# Nanobody mutations against an Amycolatopsis anti-sigma factor antagonist

The surface covered by this nanobody combines one face of a helix, the loop that follows it and the neighbouring β-strands. It belongs to an anti-sigma factor antagonist from Amycolatopsis, and it offers both small hydrophobic side chains and exposed backbone.

Target sequence: MRQWPVGCRGATEIAITVRQIDDSAVVVAVRGEIDSTNAEALSGALSAALPGTARMIVDFGEVTFCGSSGLRVLVLAREACAARGTGFLVLPSPVVRRAVTMCELDRVLPLASEDETVTTRLTGHS

Starting nanobody: DVQLQESGGGLVQAGGSLRLSCAASGSISSMKVTGWWRQAPGKEREFVARILGNGSTNLADSVKGRFTISIDSAENTLALQMNRLKPEDTAVYYCFAFFNGNYWGQGTQVTVSS

Computed backbone of the complex, before any changes:
Amino acid sequence: MRQWPVGCRGATEIAITVRQIDDSAVVVAVRGEIDSTNAEALSGALSAALPGTARMIVDFGEVTFCGSSGLRVLVLAREACAARGTGFLVLPSPVVRRAVTMCELDRVLPLASEDETVTTRLTGHS
Amino acid sequence: DVQLQESGGGLVQAGGSLRLSCAASGSISSMKVTGWWRQAPGKEREFVARILGNGSTNLADSVKGRFTISIDSAENTLALQMNRLKPEDTAVYYCFAFFNGNYWGQGTQVTVSS
Repeated sequence: MRQWPVGCRGATEIAITVRQIDDSAVVVAVRGEIDSTNAEALSGALSAALPGTARMIVDFGEVTFCGSSGLRVLVLAREACAARGTGFLVLPSPVVRRAVTMCELDRVLPLASEDETVTTRLTGHS
Repeated sequence: DVQLQESGGGLVQAGGSLRLSCAASGSISSMKVTGWWRQAPGKEREFVARILGNGSTNLADSVKGRFTISIDSAENTLALQMNRLKPEDTAVYYCFAFFNGNYWGQGTQVTVSS
């Protein structure tokens, strides 16, 4: 009897951390794959970190997949930041940069350049 | 699942103090974000204070200098000390936590009489 392969992929794993890096900026860092099963948790973390914050940095440097639900969370977070006068910046992985470009969101989502990413991570100790 | 339960609300005269507590079924010190939001009648829920996992705190401008947020690891509770209360602090206060999802308490009423 051939054994059925039990899900090559169980529940999608995602790791989210939230850190204050100075008196006015917060970093929400994500590692793993973002899809519809975990996008709401990410949205919640961003919403929880936003009030009282002058600059929000979303570090997707260790994100290995970002589906449409993850991109939607980023767009909504940018809009929420804009409504409050909070700065917003995404530190992308190559996968995230490609996803943003393919969905034509590069004029909507501020993505850090490679230089900005390195500089931001050195100062934030990411 | 994290379950949150607020206590300590009530009626207090302007200028008085109250201490809210939030008990959690999971370890509060392991949460990524914990905090307090409030909602006054006819208004949207608004941020009051939060603590991040690394201990960093942030308070809304309207409560800075009057409110203090803290975690008691031994009791596994999140606390909000509210001093010099004003009528505009009247609201339902909600405990909030983020760990692997968003968790809200049911809320506790704080009423500040003038």

All structures and binding outcomes here are computed, and none has been measured. Numbering runs sequentially along each chain and follows no antibody scheme. Mutations are always in the binder, and each mutant is compared with the baseline, the best design up to that point.

## N58K

Consider N58K, which is predicted to worsen binding greatly. In CDR2, N58 hydrogen-bonds to the backbone of target loop residue G52. The longer, positively charged lysine keeps that bond and also rests against G52, so the contacts do not explain the drop. The starting design remains the baseline.

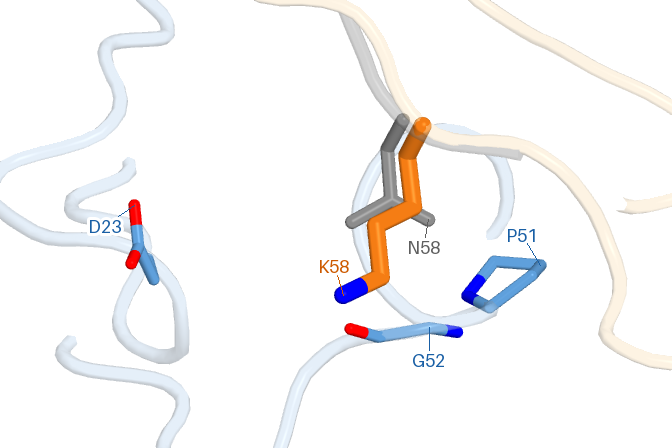
N58K near target D23, P51 and G52, with the old side chain in gray, the new one in orange and the target's residues in blue. Throughout, dashed lines are the polar contacts of just the one model drawn; only those that persist from model to model count as bonds in the text.

## N58S and F98I

For the N58S and F98I mutant, predicted affinity declines sharply. The pair shortens the CDR2 side chain that reaches target G52 and replaces a CDR3 ring lying across target I16, A41 and A45. No reliable binding arrangement emerges. A branched isoleucine may cover that patch poorly, but the two mutations cannot be separated, and neither is kept.

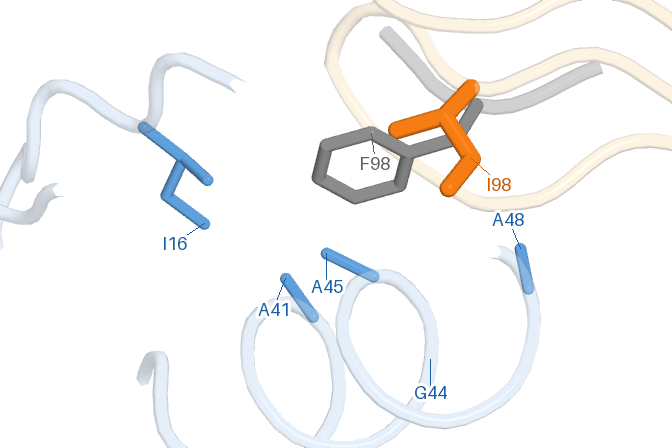
F98I with target I16, A41, G44, A45 and A48.

## N54D

N54D makes the nanobody bind the target better in the model. N54 in CDR2 only grazes target Q20, whereas the aspartate lies against target R19 and hydrogen-bonds to the Q20 backbone. A negative charge beside an arginine plausibly helps.

Nearby, binder N58 trades its bond to the target G52 backbone for one to Q20, and binder R50 loses a bond to target T53. N54D joins the baseline.

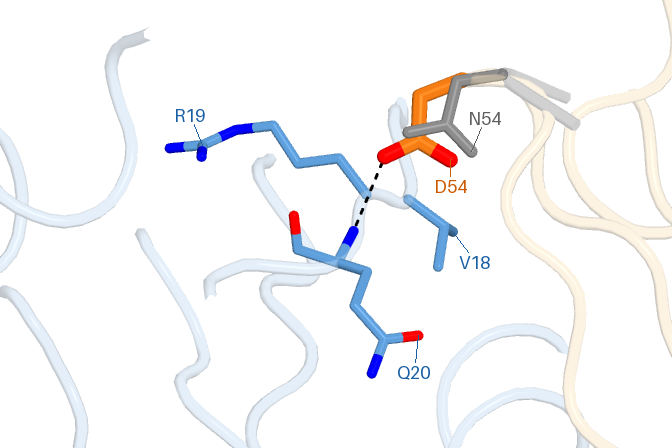
N54D beside target V18, R19 and Q20.

## G55R

With G55R, computed affinity roughly matches the baseline. Neither the glycine nor the arginine at this CDR2 position makes a lasting contact with the target. The added bulk and charge presumably sit in solvent, and the baseline keeps G55.

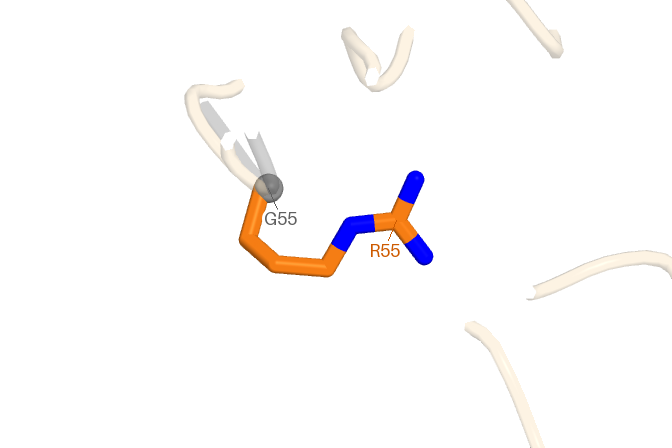
G55R, with no target residue near enough to be drawn.

## R50K and S56A

Checked computationally, R50K with S56A looks like an upgrade. Both sit in CDR2. Like the arginine, K50 donates hydrogen bonds to the backbone of target A48, A49 and P51, where the helix ends and carbonyl oxygens suit a positive group. It lies against A48 as well as A49.

A56 settles against target Q20, which the serine hardly reached, and binder G53 gains a backbone-to-backbone hydrogen bond with target V18. Either mutation could account for the gain, and both are carried forward.

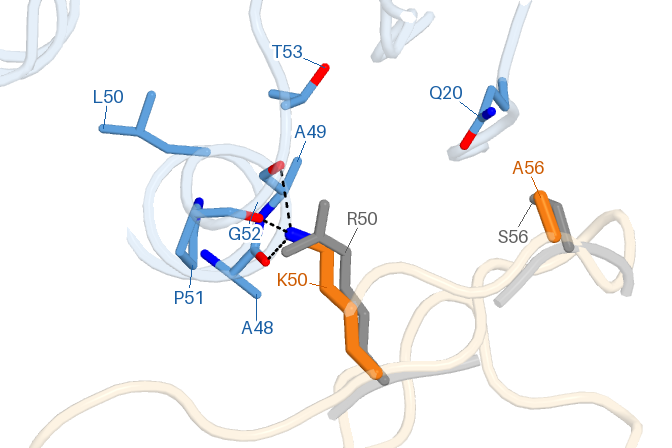
R50K and S56A with target Q20 and the stretch from A48 to T53.

## L59I

Consider L59I, which tends to leave predicted binding alone. L59 in CDR2 just brushes target G52, and the isoleucine has no persistent contact. Binder W37 and K50 stop resting on target A48, and binder N102 leaves target G44, at no clear cost. Position 59 appears peripheral, and L59 stays.

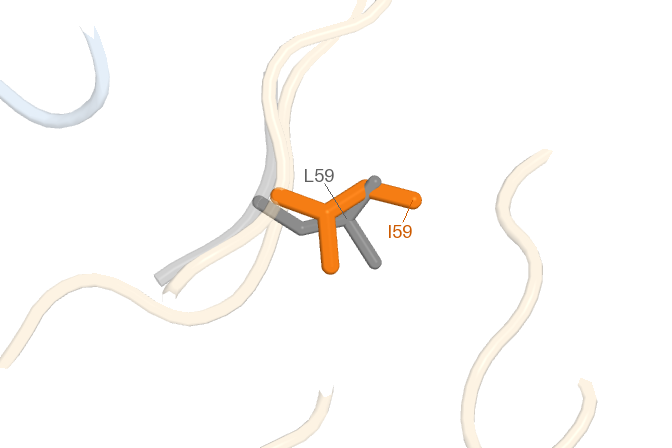
L59I, with no target residue within drawing range.

## G53Q

For the G53Q mutant, modelled affinity holds steady. The glutamine preserves the main-chain bond to target V18, adds another hydrogen bond to that residue's backbone and leans on target T17. Binder K32 regains a bond to the target I16 backbone that the starting design had, while binder W37 leaves target A48. The added contacts bring no net benefit, so G53 stays.

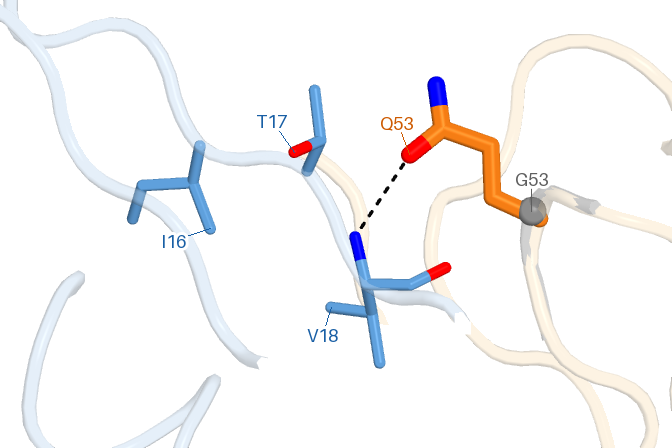
G53Q alongside target I16, T17 and V18.

## L52V and F98M

L52V with F98M makes the nanobody bind worse in the prediction. L52 in CDR2 spans target V18, R19, Q20 and V26, but the shorter valine reaches only V18 and R19. In CDR3, methionine keeps target A45 and gives up I16 and A41.

Binder N102 gains a bond to the target G44 backbone, while binder W37 loses its contact with target A48 and binder K50 its bond there. Thinner hydrophobic coverage is a likely cause, though the share of each mutation is unknown. Both are dropped.

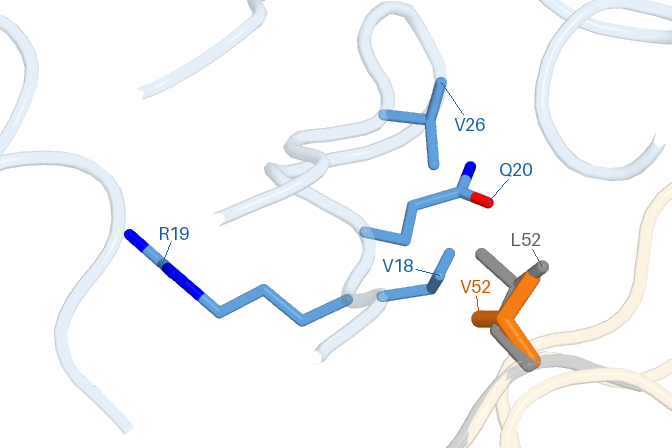
L52V against target V18, R19, Q20 and V26.

## D54A

With D54A, predicted affinity falls below the baseline. Alanine has neither the charge nor the reach of aspartate, and the contacts with target R19 and Q20 disappear. The bond between binder G53 and target V18 also goes, as does the contact of binder K50 with target A48, although binder K32 bonds to target I16. D54 may help hold CDR2 against the strand, and it is retained.

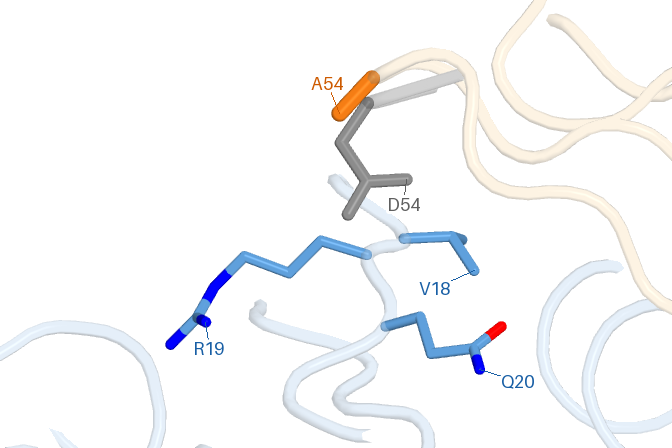
D54A near target V18, R19 and Q20.

## G53Y

In the model, G53Y looks like a downgrade. The backbone bond to target V18 survives, but the ring finds no contact of its own. Binder K32 and F47 gain contacts with target I16 and G52, while binder W37 and N102 lose target A48 and G44. Since glutamine is tolerated, a rigid ring may be harder to accommodate, though the contacts do not settle this. G53 stays.

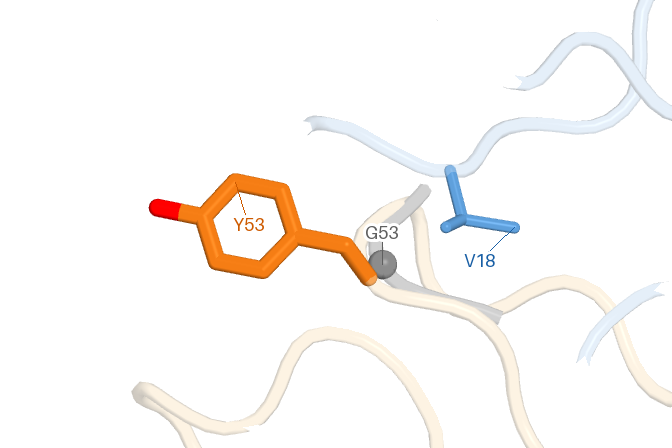
G53Y next to target V18.

## N102S

Consider N102S, which is expected to improve binding. N102 in CDR3 rests on target G44, and the smaller serine scarcely reaches it. Binder K32 bonds to the target I16 backbone and framework residue F47 meets target G52, while binder W37 and K50 lose their close packing with target A48.

Less bulk against the helix may let the nanobody seat better. However, the same K32 and F47 contacts appear with G53Y, so they alone do not explain the gain. N102S enters the baseline.

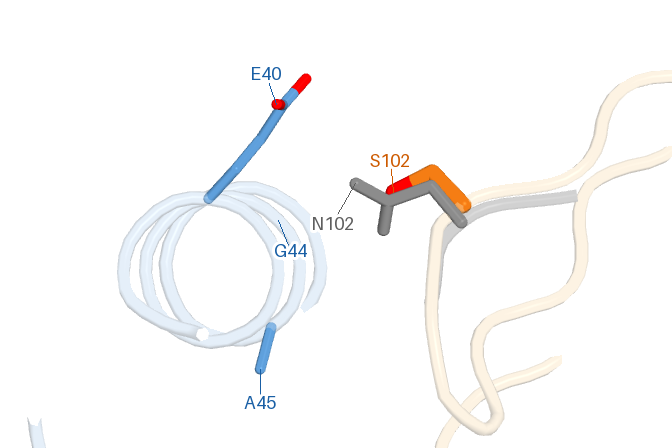
N102S facing target E40, G44 and A45.

## N58K on the current baseline

For N58K in this background, computed affinity holds steady. N58 now hydrogen-bonds to target Q20 and rests on target G52. Lysine keeps a bond to Q20, leaves G52 and reaches the backbone of target D23, while binder K50 stops lying against target A49.

The same mutation is very costly in the starting design, so its effect evidently depends on the surrounding residues, perhaps through the partners it can reach. N58 stays.

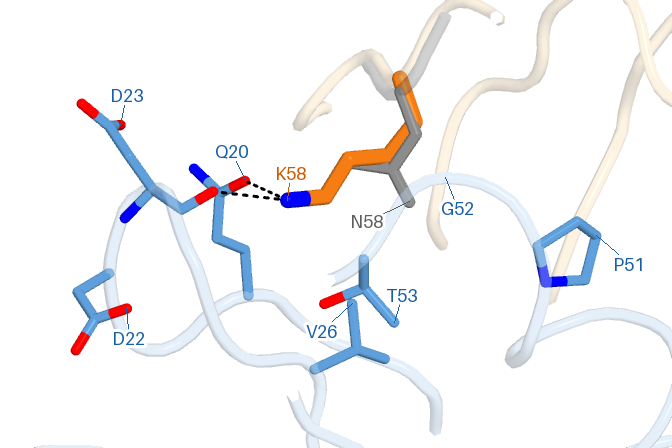
N58K among target Q20, D22, D23, V26, P51, G52 and T53.

## K50V

K50V makes the modelled nanobody bind far worse. Valine cannot donate side-chain hydrogen bonds, and the links to the backbone of target A48, A49 and P51 vanish. The nanobody adopts a different pose, in which V50 only skims target V108. This suggests that position 50 anchors the binder at the end of the helix. K50 is retained.

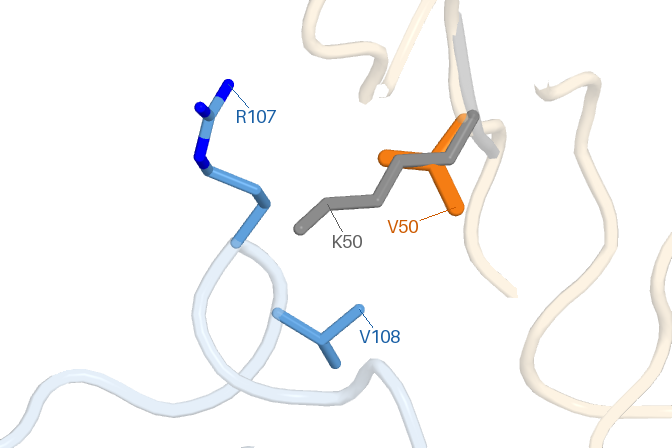
K50V near target R107 and V108, with the old binder laid onto the new pose.

## K50R

With K50R, predicted affinity is level with the baseline. Arginine bonds to the same backbone at target A48, A49 and P51, lies against A49 and adds a bond to target T53. Binder W37 regains target A48, and binder K32 loses its bond to target I16.

Either long, positive side chain appears to serve. That hints that S56A contributes to the earlier paired gain, although the background has since changed. K50 stays.

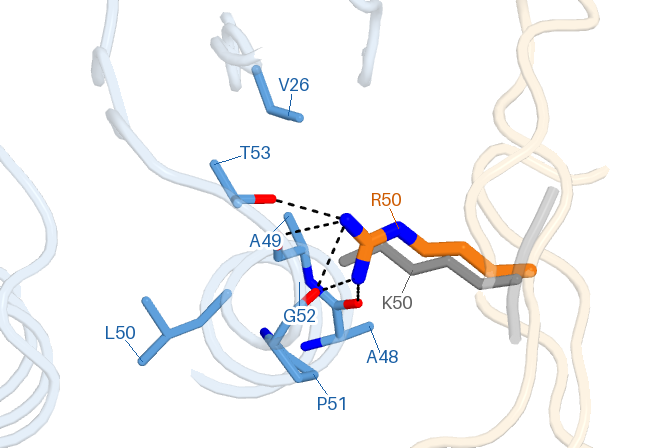
K50R with target V26 and the stretch from A48 to T53.

## G53R and F98V

By computation, G53R with F98V looks like a large downgrade. In the baseline, G53 pairs with the backbone of target V18, and F98 covers target I16, A41, G44 and A45. The mutant has no dependable predicted pose. Valine may be too small for that patch, or arginine may fit poorly beside the strand. The causes are not separable, and neither mutation is kept.

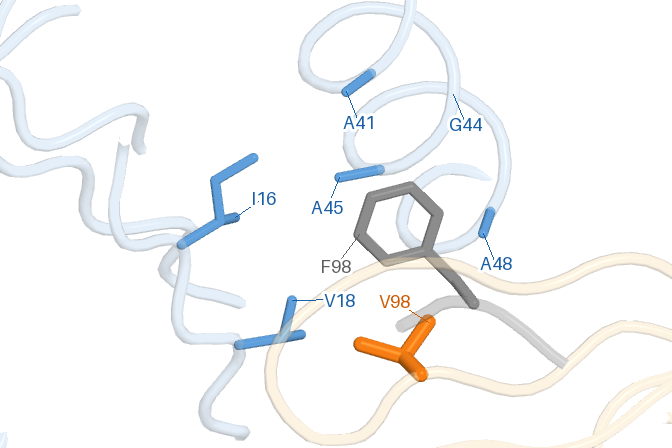
F98V with target I16, V18, A41, G44, A45 and A48.

## D54N

Consider D54N, which tends to worsen predicted binding. Asparagine still lies against target R19 and bonds to the Q20 backbone, and the only contact lost is between binder F47 and target G52. With the shape nearly unchanged, the result points to the negative charge near R19, in agreement with N54D and D54A. D54 stays.

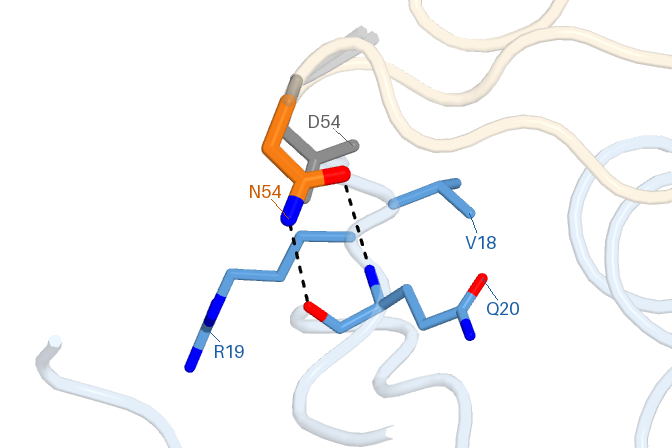
D54N beside target V18, R19 and Q20.

## V33A and D54H

For the V33A and D54H mutant, expected affinity declines steeply. V33 in CDR1 bridges target V18 and A48, linking strand and helix, and alanine has less bulk to fill that space. Histidine removes the negative charge beside target R19. The model finds no trustworthy arrangement for the complex, so neither effect can be read separately. Both mutations are dropped.

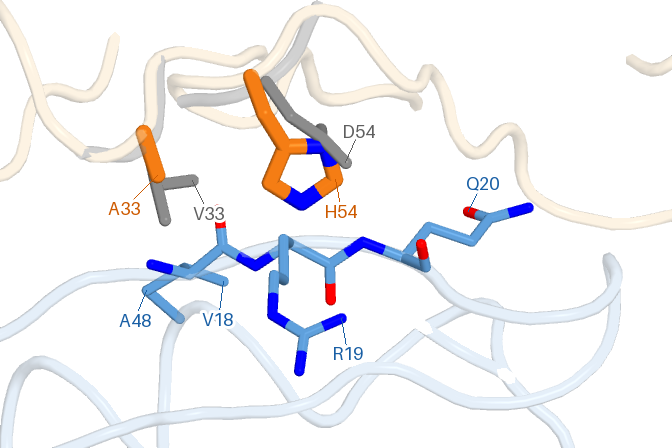
D54H and V33A with target V18, R19, Q20 and A48, the mutant laid onto the earlier design's pose.

## The resulting design

The best design carries R50K, N54D, S56A and N102S. It is predicted to bind far better than the start, and its interface is modelled with confidence.

Final nanobody: DVQLQESGGGLVQAGGSLRLSCAASGSISSMKVTGWWRQAPGKEREFVAKILGDGATNLADSVKGRFTISIDSAENTLALQMNRLKPEDTAVYYCFAFFNGSYWGQGTQVTVSS

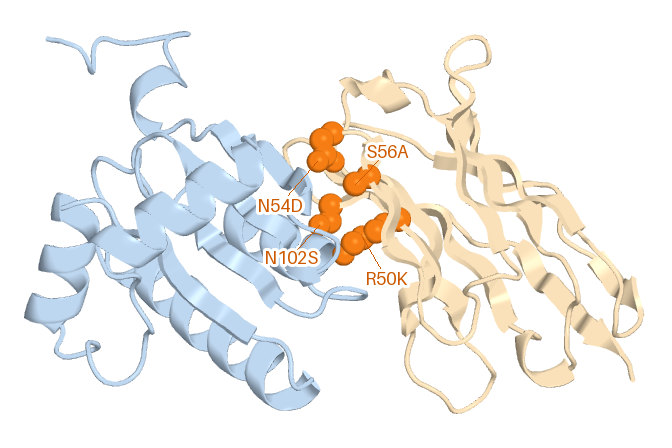
The whole final complex, with the target in pale blue, the binder in pale orange and the side chains that differ from the start as orange spheres.

## What this target wants

The predictions favor a long, positive hydrogen-bond donor at binder position 50, either lysine or arginine, facing the backbone of target A48, A49 and P51. At position 54 they favor aspartate, next to target R19 and bonded to Q20. Along the same strand, binder G53 pairs with target V18, binder A56 and N58 meet target Q20, and binder K32 bonds to target I16.

Hydrophobic side chains carry the rest of the modelled interface. Binder L52 covers the strands, V33 bridges strand and helix, F96 and F98 lie on the helix, and F47 meets the loop. Every mutant that shrinks V33, L52 or F98 fares worse, but each carries a second mutation, so keeping these residues is prudent rather than individually established. At position 102, serine is favored over asparagine.

The predictions argue against valine at 50, loss of the negative charge at 54 and tyrosine at 53. Lysine at 58 depends on its background and brings no gain, while the mutations tried at 55 and 59 make little difference.